Engineer: The target is an NAD-binding D-isomer specific 2-hydroxyacid dehydrogenase (SerA, PHGDH) from Nitrososphaerota.

Target sequence: MGSELKGKYLGIVGLGNIGKRLGRLARALNMNIIGYDVTPIDDEFSKEVGLMKADLDTLLSSADYVSFHVPLLDSTRHMINAEKLKMMKNTARIINTARGGVIDEEALYNSLKEGSLAGAALDVFEVEPATGNKLITLPNFIATPHMGAQTKEAQLLAANIIAEKIIQILRGVL

Starting binder: SARAFLSLIDRLRSLLTEEQYRALRKLGEEELEAEEEMDEEEIEEFEEEMGALEPIFAFLVAN

Modelled complex:
Amino acid sequence: MGSELKGKYLGIVGLGNIGKRLGRLARALNMNIIGYDVTPIDDEFSKEVGLMKADLDTLLSSADYVSFHVPLLDSTRHMINAEKLKMMKNTARIINTARGGVIDEEALYNSLKEGSLAGAALDVFEVEPATGNKLITLPNFIATPHMGAQTKEAQLLAANIIAEKIIQILRGVL
Amino acid sequence: SARAFLSLIDRLRSLLTEEQYRALRKLGEEELEAEEEMDEEEIEEFEEEMGALEPIFAFLVAN
């Protein structure tokens, strides 16, 4: 529920245009924001949304939610490995809509199965399509459909489908 | 698109506080006004960015 987000920490990994838009959205949800980027984070943006700058390890250990907005590079492939996942609160959640391969999916599976991470949502995967991916079998995992729609009507329909799926899955917990 | 984002906000209204809903609607309406000033290339980039944000927003609010 949105009221439960007040005061929660959102970790944003990567603060390009998408990460900055997420920051403004998170402020509208009354969340606190921790940001990490390999390049300097814009001071005016940080002031606008009250962003706390941090290194990756501090971000992971502090966040209630983490979202990724980085390209896939040799340096970002499996940047979220088993060791990094263990730094996170066992109540924390991860979402990745950026690139498949940023999160080690075998490590993620183990963390979710063991209850070491509360939940995750991925829109991108190491191997696509994700139809055989064992993550999909987990009750605390959501695969969000890729938005392939090219018309405004199809985009509206896809957004509503995503919202309905997420609400239905998560109402079993609420 | 900005319209799709506003539609999602309204779809999720029952999961939002009044303060959150008002802030999100204001943000989405500002994006819609900005979208009206965009050329075709800017709109394409904007729609890609919004498509990445919508599932994140739904995930945060529903949890």

Analyst: All structures and outcomes here are computed predictions, and none is confirmed by experiment.

Engineer: The first mutant has P55Y and L60P in the binder's third helix. P55 rests against target T97 and T144, and L60 against target M31 and Y65. What happens?

Analyst: The modelled interface deteriorates sharply, with no reliable placement of the binder. Proline may break the helix, or tyrosine may crowd its site.

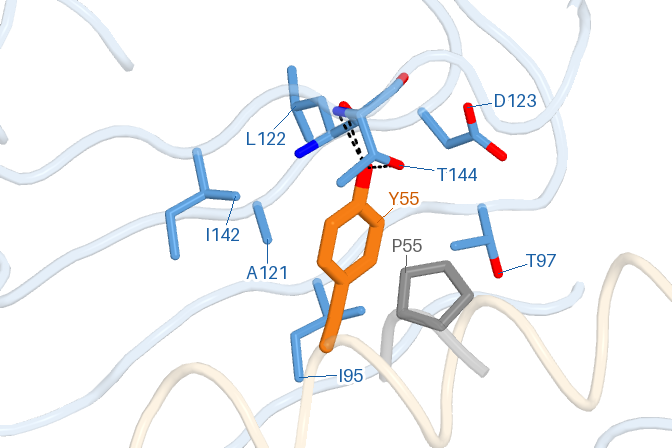
P55Y near target T97 and T144, with the old side chain gray, the new one orange and target residues blue. Each close-up shows one of several predicted models, with close polar atoms joined by dashes; a bond that most other predictions lack is treated as absent in the text.

Engineer: What about F46D with E49D? F46 lies against target R21, while E49 forms a salt bridge to that arginine and touches target I18.

Analyst: It ranks about level, so the starting binder remains the working design. Both aspartates pair with R21, and D49 still touches I18. Charge pairing may compensate for the lost ring.

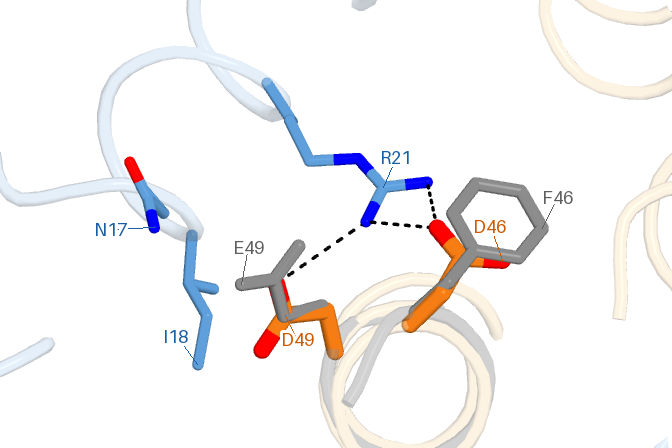
F46D and E49D beside target N17, I18 and R21.

Engineer: In the first helix, R11 pairs with target E164, and L12 contacts target A163 and I167. How do R11E and L12Y fare?

Analyst: The modelled interface improves, making this the working design. Y12 stays against A163 and hydrogen-bonds to target N160, which E11 only grazes. The new bond may help, though the mutations' effects cannot be separated.

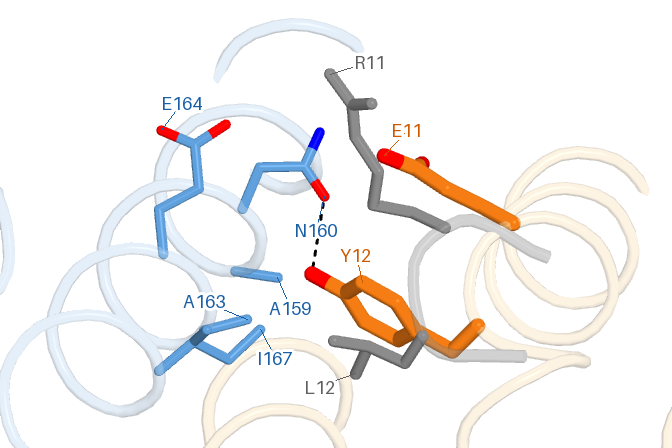
R11E and L12Y near target N160, A163 and E164.

Engineer: Suppose E11R is combined with V61A? E11 skims target N160, while V61 contacts target L29 and makes a backbone hydrogen bond with target M1.

Analyst: That ranks far lower and yields no trustworthy pose. Arginine was compatible with docking in the starting binder, so suspicion falls on alanine leaving a gap beside L29.

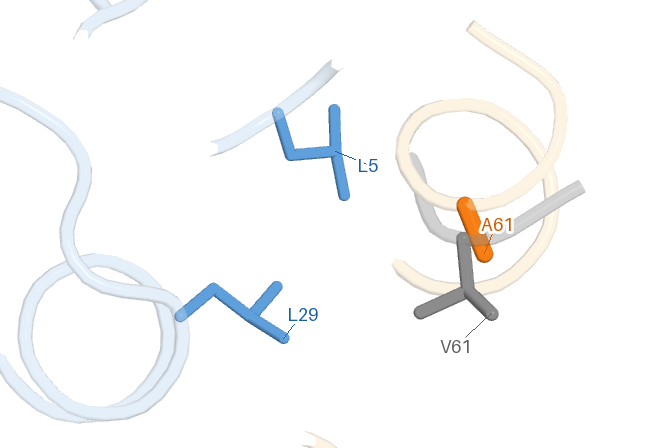
V61A near target L5 and L29.

Engineer: And S1W with E47W? Both original residues meet target K152, S1 by packing and E47 through a salt bridge.

Analyst: They are predicted to destabilize the complex severely, leaving its arrangement uncertain. Tryptophan cannot replace the charge pair, and either bulky ring might be hard to accommodate.

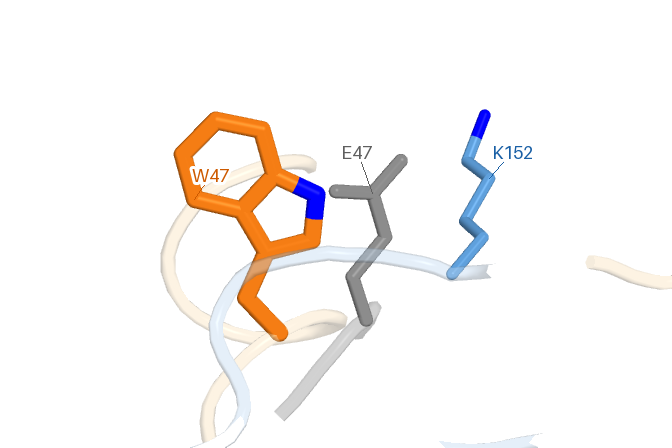
E47W beside target K152, laid onto the earlier design's pose.

Engineer: Next come L24F and N63L. L24, in the second helix, sits against target A28, and the terminal N63 hydrogen-bonds to target Y65.

Analyst: The mutant ranks much lower, without a dependable binding mode. Phenylalanine may be too large against A28, and leucine's side chain cannot hydrogen-bond. Either could be responsible.

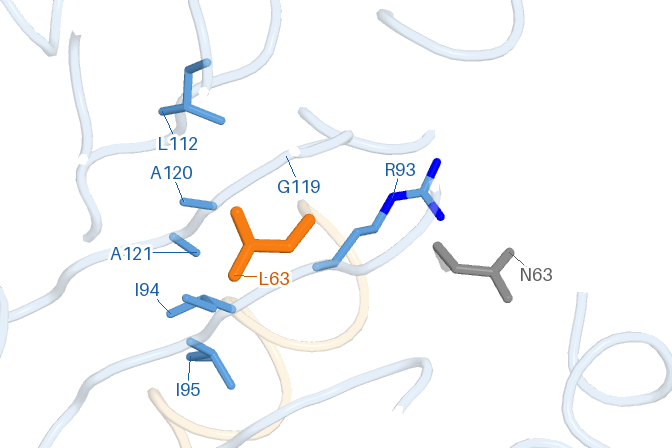
N63L near target R93, I95 and A120, laid onto the earlier design's pose.

Engineer: What do L15M and E31A do? L15 touches target M1 and bonds backbone to backbone with target G2, while E31 pairs with target R21.

Analyst: The ranking hardly moves, and neither is kept. M15 preserves leucine's contacts. A31 loses the salt bridge, but binder E49 now packs against target N17 and R21, possibly making up for it.

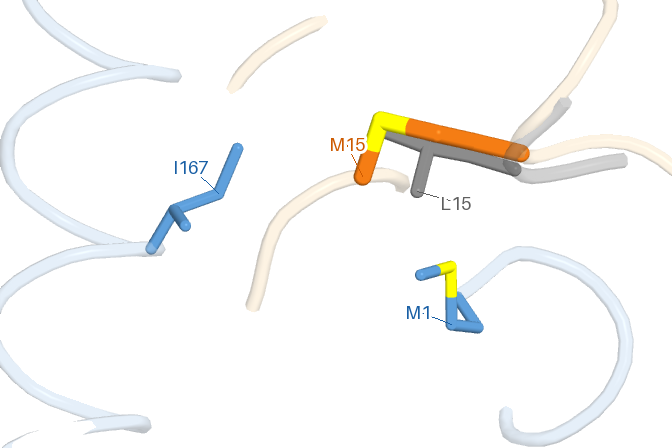
L15M beside target M1 and I167.

Engineer: E19 brushes target N30, and F57 lies on target L25. What follows from E19R and F57L?

Analyst: The modelled interface deteriorates. R19 finds no lasting partner, while L57 touches target L25 and L29, and binder V61 loses L29. The aromatic ring may fill this hydrophobic patch better, although the charge reversal could also matter.

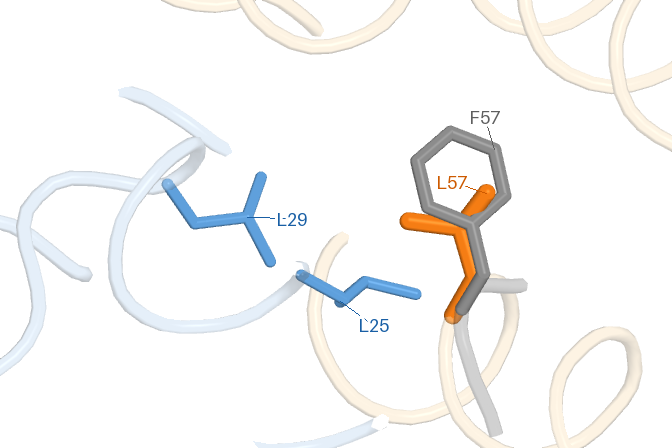
F57L against target L25 and L29.

Engineer: How about S1K and A62K? S1 contacts target K152, and A62 nestles against target A163 and I166.

Analyst: This pair ranks far below the working design. K1 only grazes target M147, K62 has no stable contact, and binder Y12 loses target N160 and A163. Lysine probably suits neither a positive neighbor nor a snug nonpolar site.

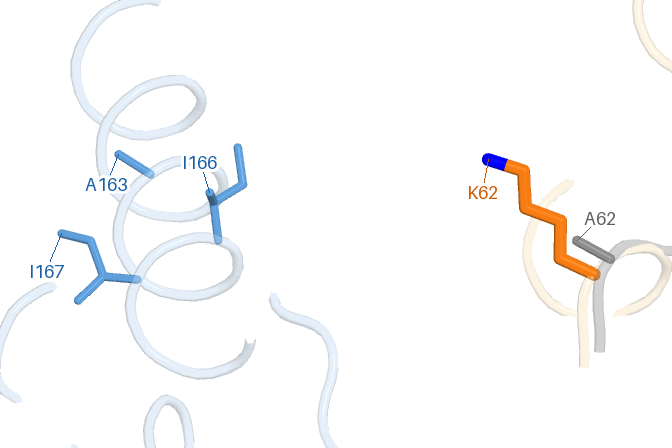
A62K near target A163, I166 and I167.

Engineer: Then F59Y with A62T? F59 lies among target R93, I94, I95, A121, I162 and I166, and A62 touches target A163 and I166.

Analyst: Together they are predicted to stabilize the complex, and both carry forward. Y59 packs against target R93, I95, A120, A121 and I142, hydrogen-bonding to R93 and the A120 backbone. T62 barely reaches target M1, and binder Y12 loses N160 and A163 here too. Tyrosine plausibly helps by adding polar anchoring to ring packing, but its effect is not isolated.

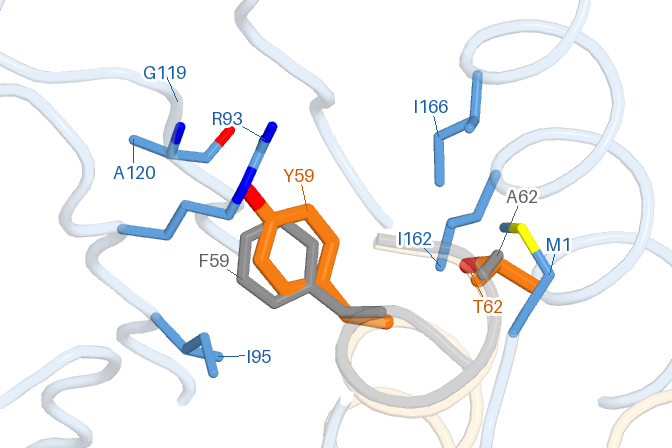
F59Y and A62T with target M1, R93, I95 and A120.

Engineer: What if L24F is paired with E54S? L24 rests on target A28, and E54 has no steady partner.

Analyst: The modelled interface deteriorates badly, and no convincing pose emerges. Both mutants containing F24 behave this way, suggesting crowding near A28, though serine could also weaken the helix.

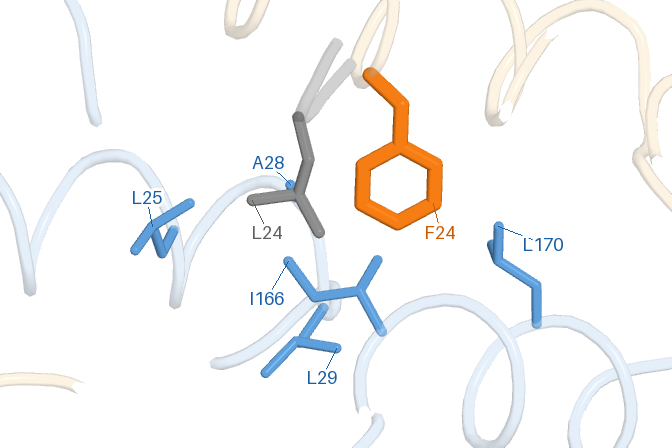
L24F near target L25, A28 and L29.

Engineer: Neither E11 nor E54 holds a consistent target contact now. What comes of E11R and E54Q?

Analyst: The ranking is essentially unchanged, and the working design stays. Neither new residue engages the target, so these charges seem dispensable. That strengthens the suspicion of V61A earlier, although the background differs.

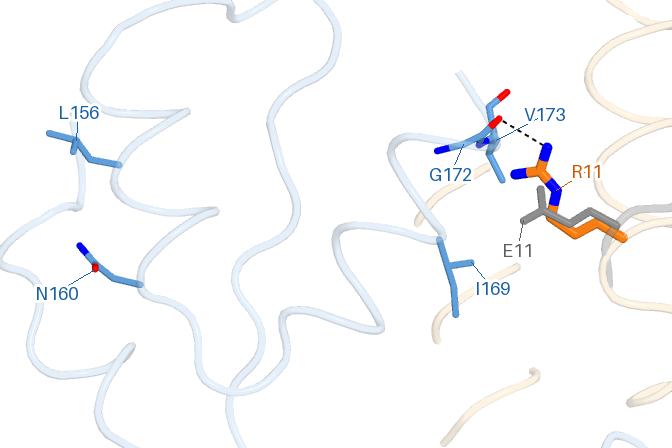
E11R with target L156 and N160.

Engineer: A52 contacts target I18, and P55 now only skirts target T97 and T144. How does the mutant with A52E and P55T compare?

Analyst: It ranks higher and becomes the working design. E52 hydrogen-bonds to T97, and both new residues pack against it. Binder L53 gains target I18 and L25, although Y59 loses its hydrogen bond to target R93. Polar partners may suit T97, and removing proline may let the helix settle.

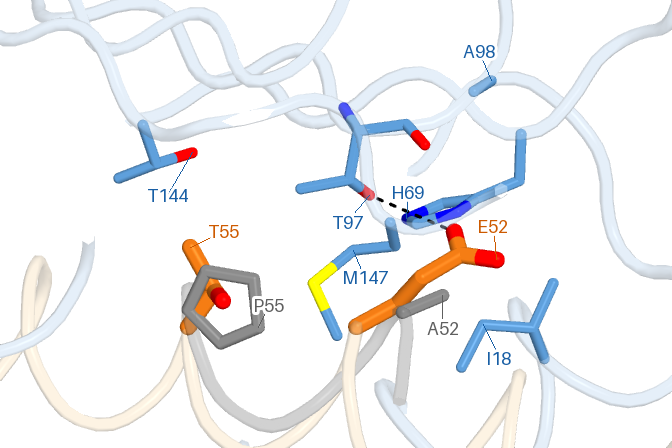
A52E and P55T around target I18, T97 and T144.

Engineer: Consider Q20R and V61F. Q20 hydrogen-bonds to the backbone of target G2 and L29, and V61 has its backbone bond to target M1.

Analyst: A large destabilization of the complex is predicted, with no credible docking. Arginine may not reproduce glutamine's bonding geometry, and phenylalanine may overfill valine's space.

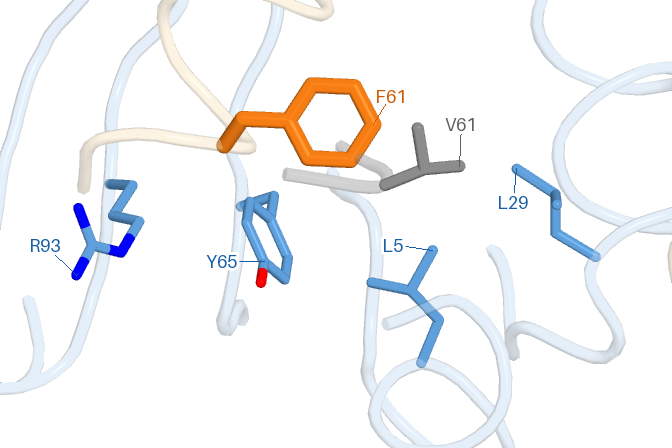
V61F near target L5, L29 and Y65, laid onto the earlier design's pose.

Engineer: L27 leans on target R24 and L25, and F46 on target R21. What about L27V and F46A?

Analyst: The ranking drops steeply. V27 scarcely reaches target R24 and A28, A46 hardly touches R21, and binder L53 loses L25. Both side chains may be too short, and unlike the tolerated aspartate, A46 offers no compensating charge.

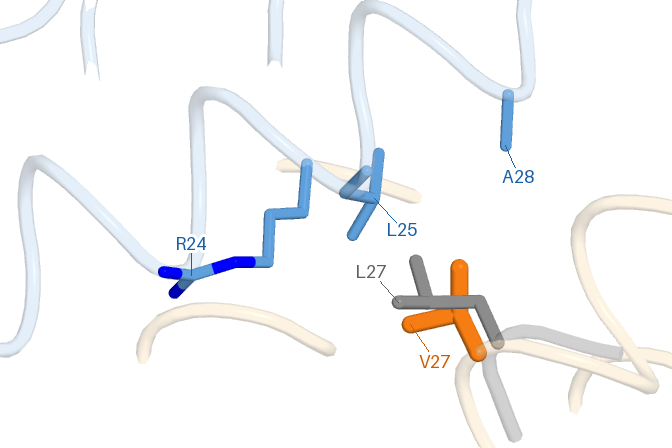
L27V beside target R24, L25 and A28.

Engineer: And L16M with E49P? L16, in a loop, grazes target L29, while E49 touches target I18 and pairs with target R21.

Analyst: The modelled interface deteriorates greatly. M16 has no steady contact, and P49 keeps I18 but loses the salt bridge. Binder V61 also loses its bond to target M1. Since aspartate was tolerated at 49, lost charge or helix distortion is a likely cause.

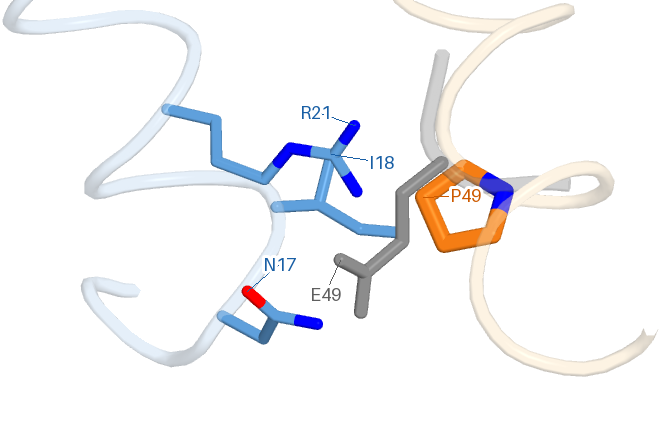
E49P near target N17, I18 and R21.

Engineer: What happens with L15G and I56M? L15 contacts target M1 and bonds to the target G2 backbone, and I56 sits on target L22.

Analyst: The mutant ranks lower. G15 retains the backbone bond but loses M1. M56 keeps L22 and reaches target S67 and I95, yet binder L24, L53 and F57 each lose some hydrophobic packing. Glycine may loosen the first helix, or methionine may shift the third.

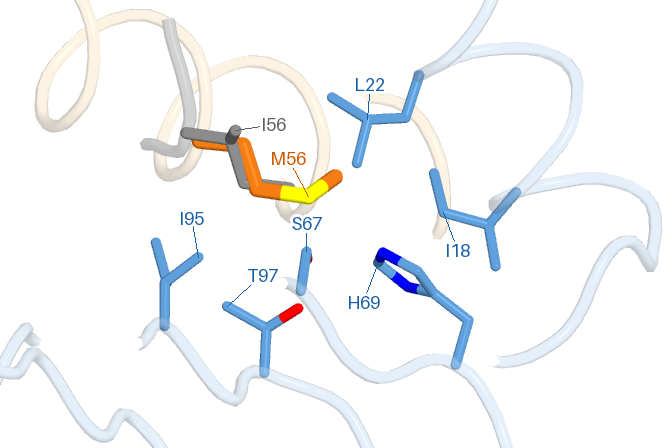
I56M among target L22, S67 and I95.

Engineer: Which design comes out best overall?

Analyst: The one carrying R11E, L12Y, A52E, P55T, F59Y and A62T. It ranks far higher than the start, with a confidently predicted interface.

Final binder: SARAFLSLIDEYRSLLTEEQYRALRKLGEEELEAEEEMDEEEIEEFEEEMGELETIFAYLVTN

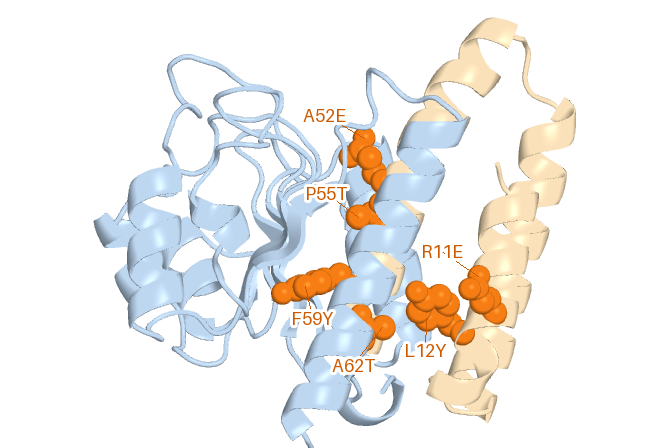
The final complex, with the target pale blue, the binder pale orange and side chains that differ from the start as orange spheres.

Engineer: So what does this target want from a binder?

Analyst: The predictions favor a hydrophobic core, with binder L24, L27, L53, I56 and F57 covering target I18, L22, L25, A28 and L29, and binder L60 against target M31 and Y65. They favor tyrosine at 59, reaching the target A120 backbone, and polar residues at 52 and 55 beside target T97.

Target R21 suits an acid at binder 49 and a ring or acid at 46. Near the target's N-terminus, the preferred arrangement keeps Q20, V61 and leucine or methionine at 15. Positions 11 and 54 look more permissive, and Y12 and T62 end without firm contacts.

Mutations came in pairs, so individual blame is tentative. Still, the predictions argue against new prolines in the third helix, aromatic bulk at 24, 55 or 61, shrinking 15, 27 or 61, lysine at 62, and losing the acid at 47 or 49.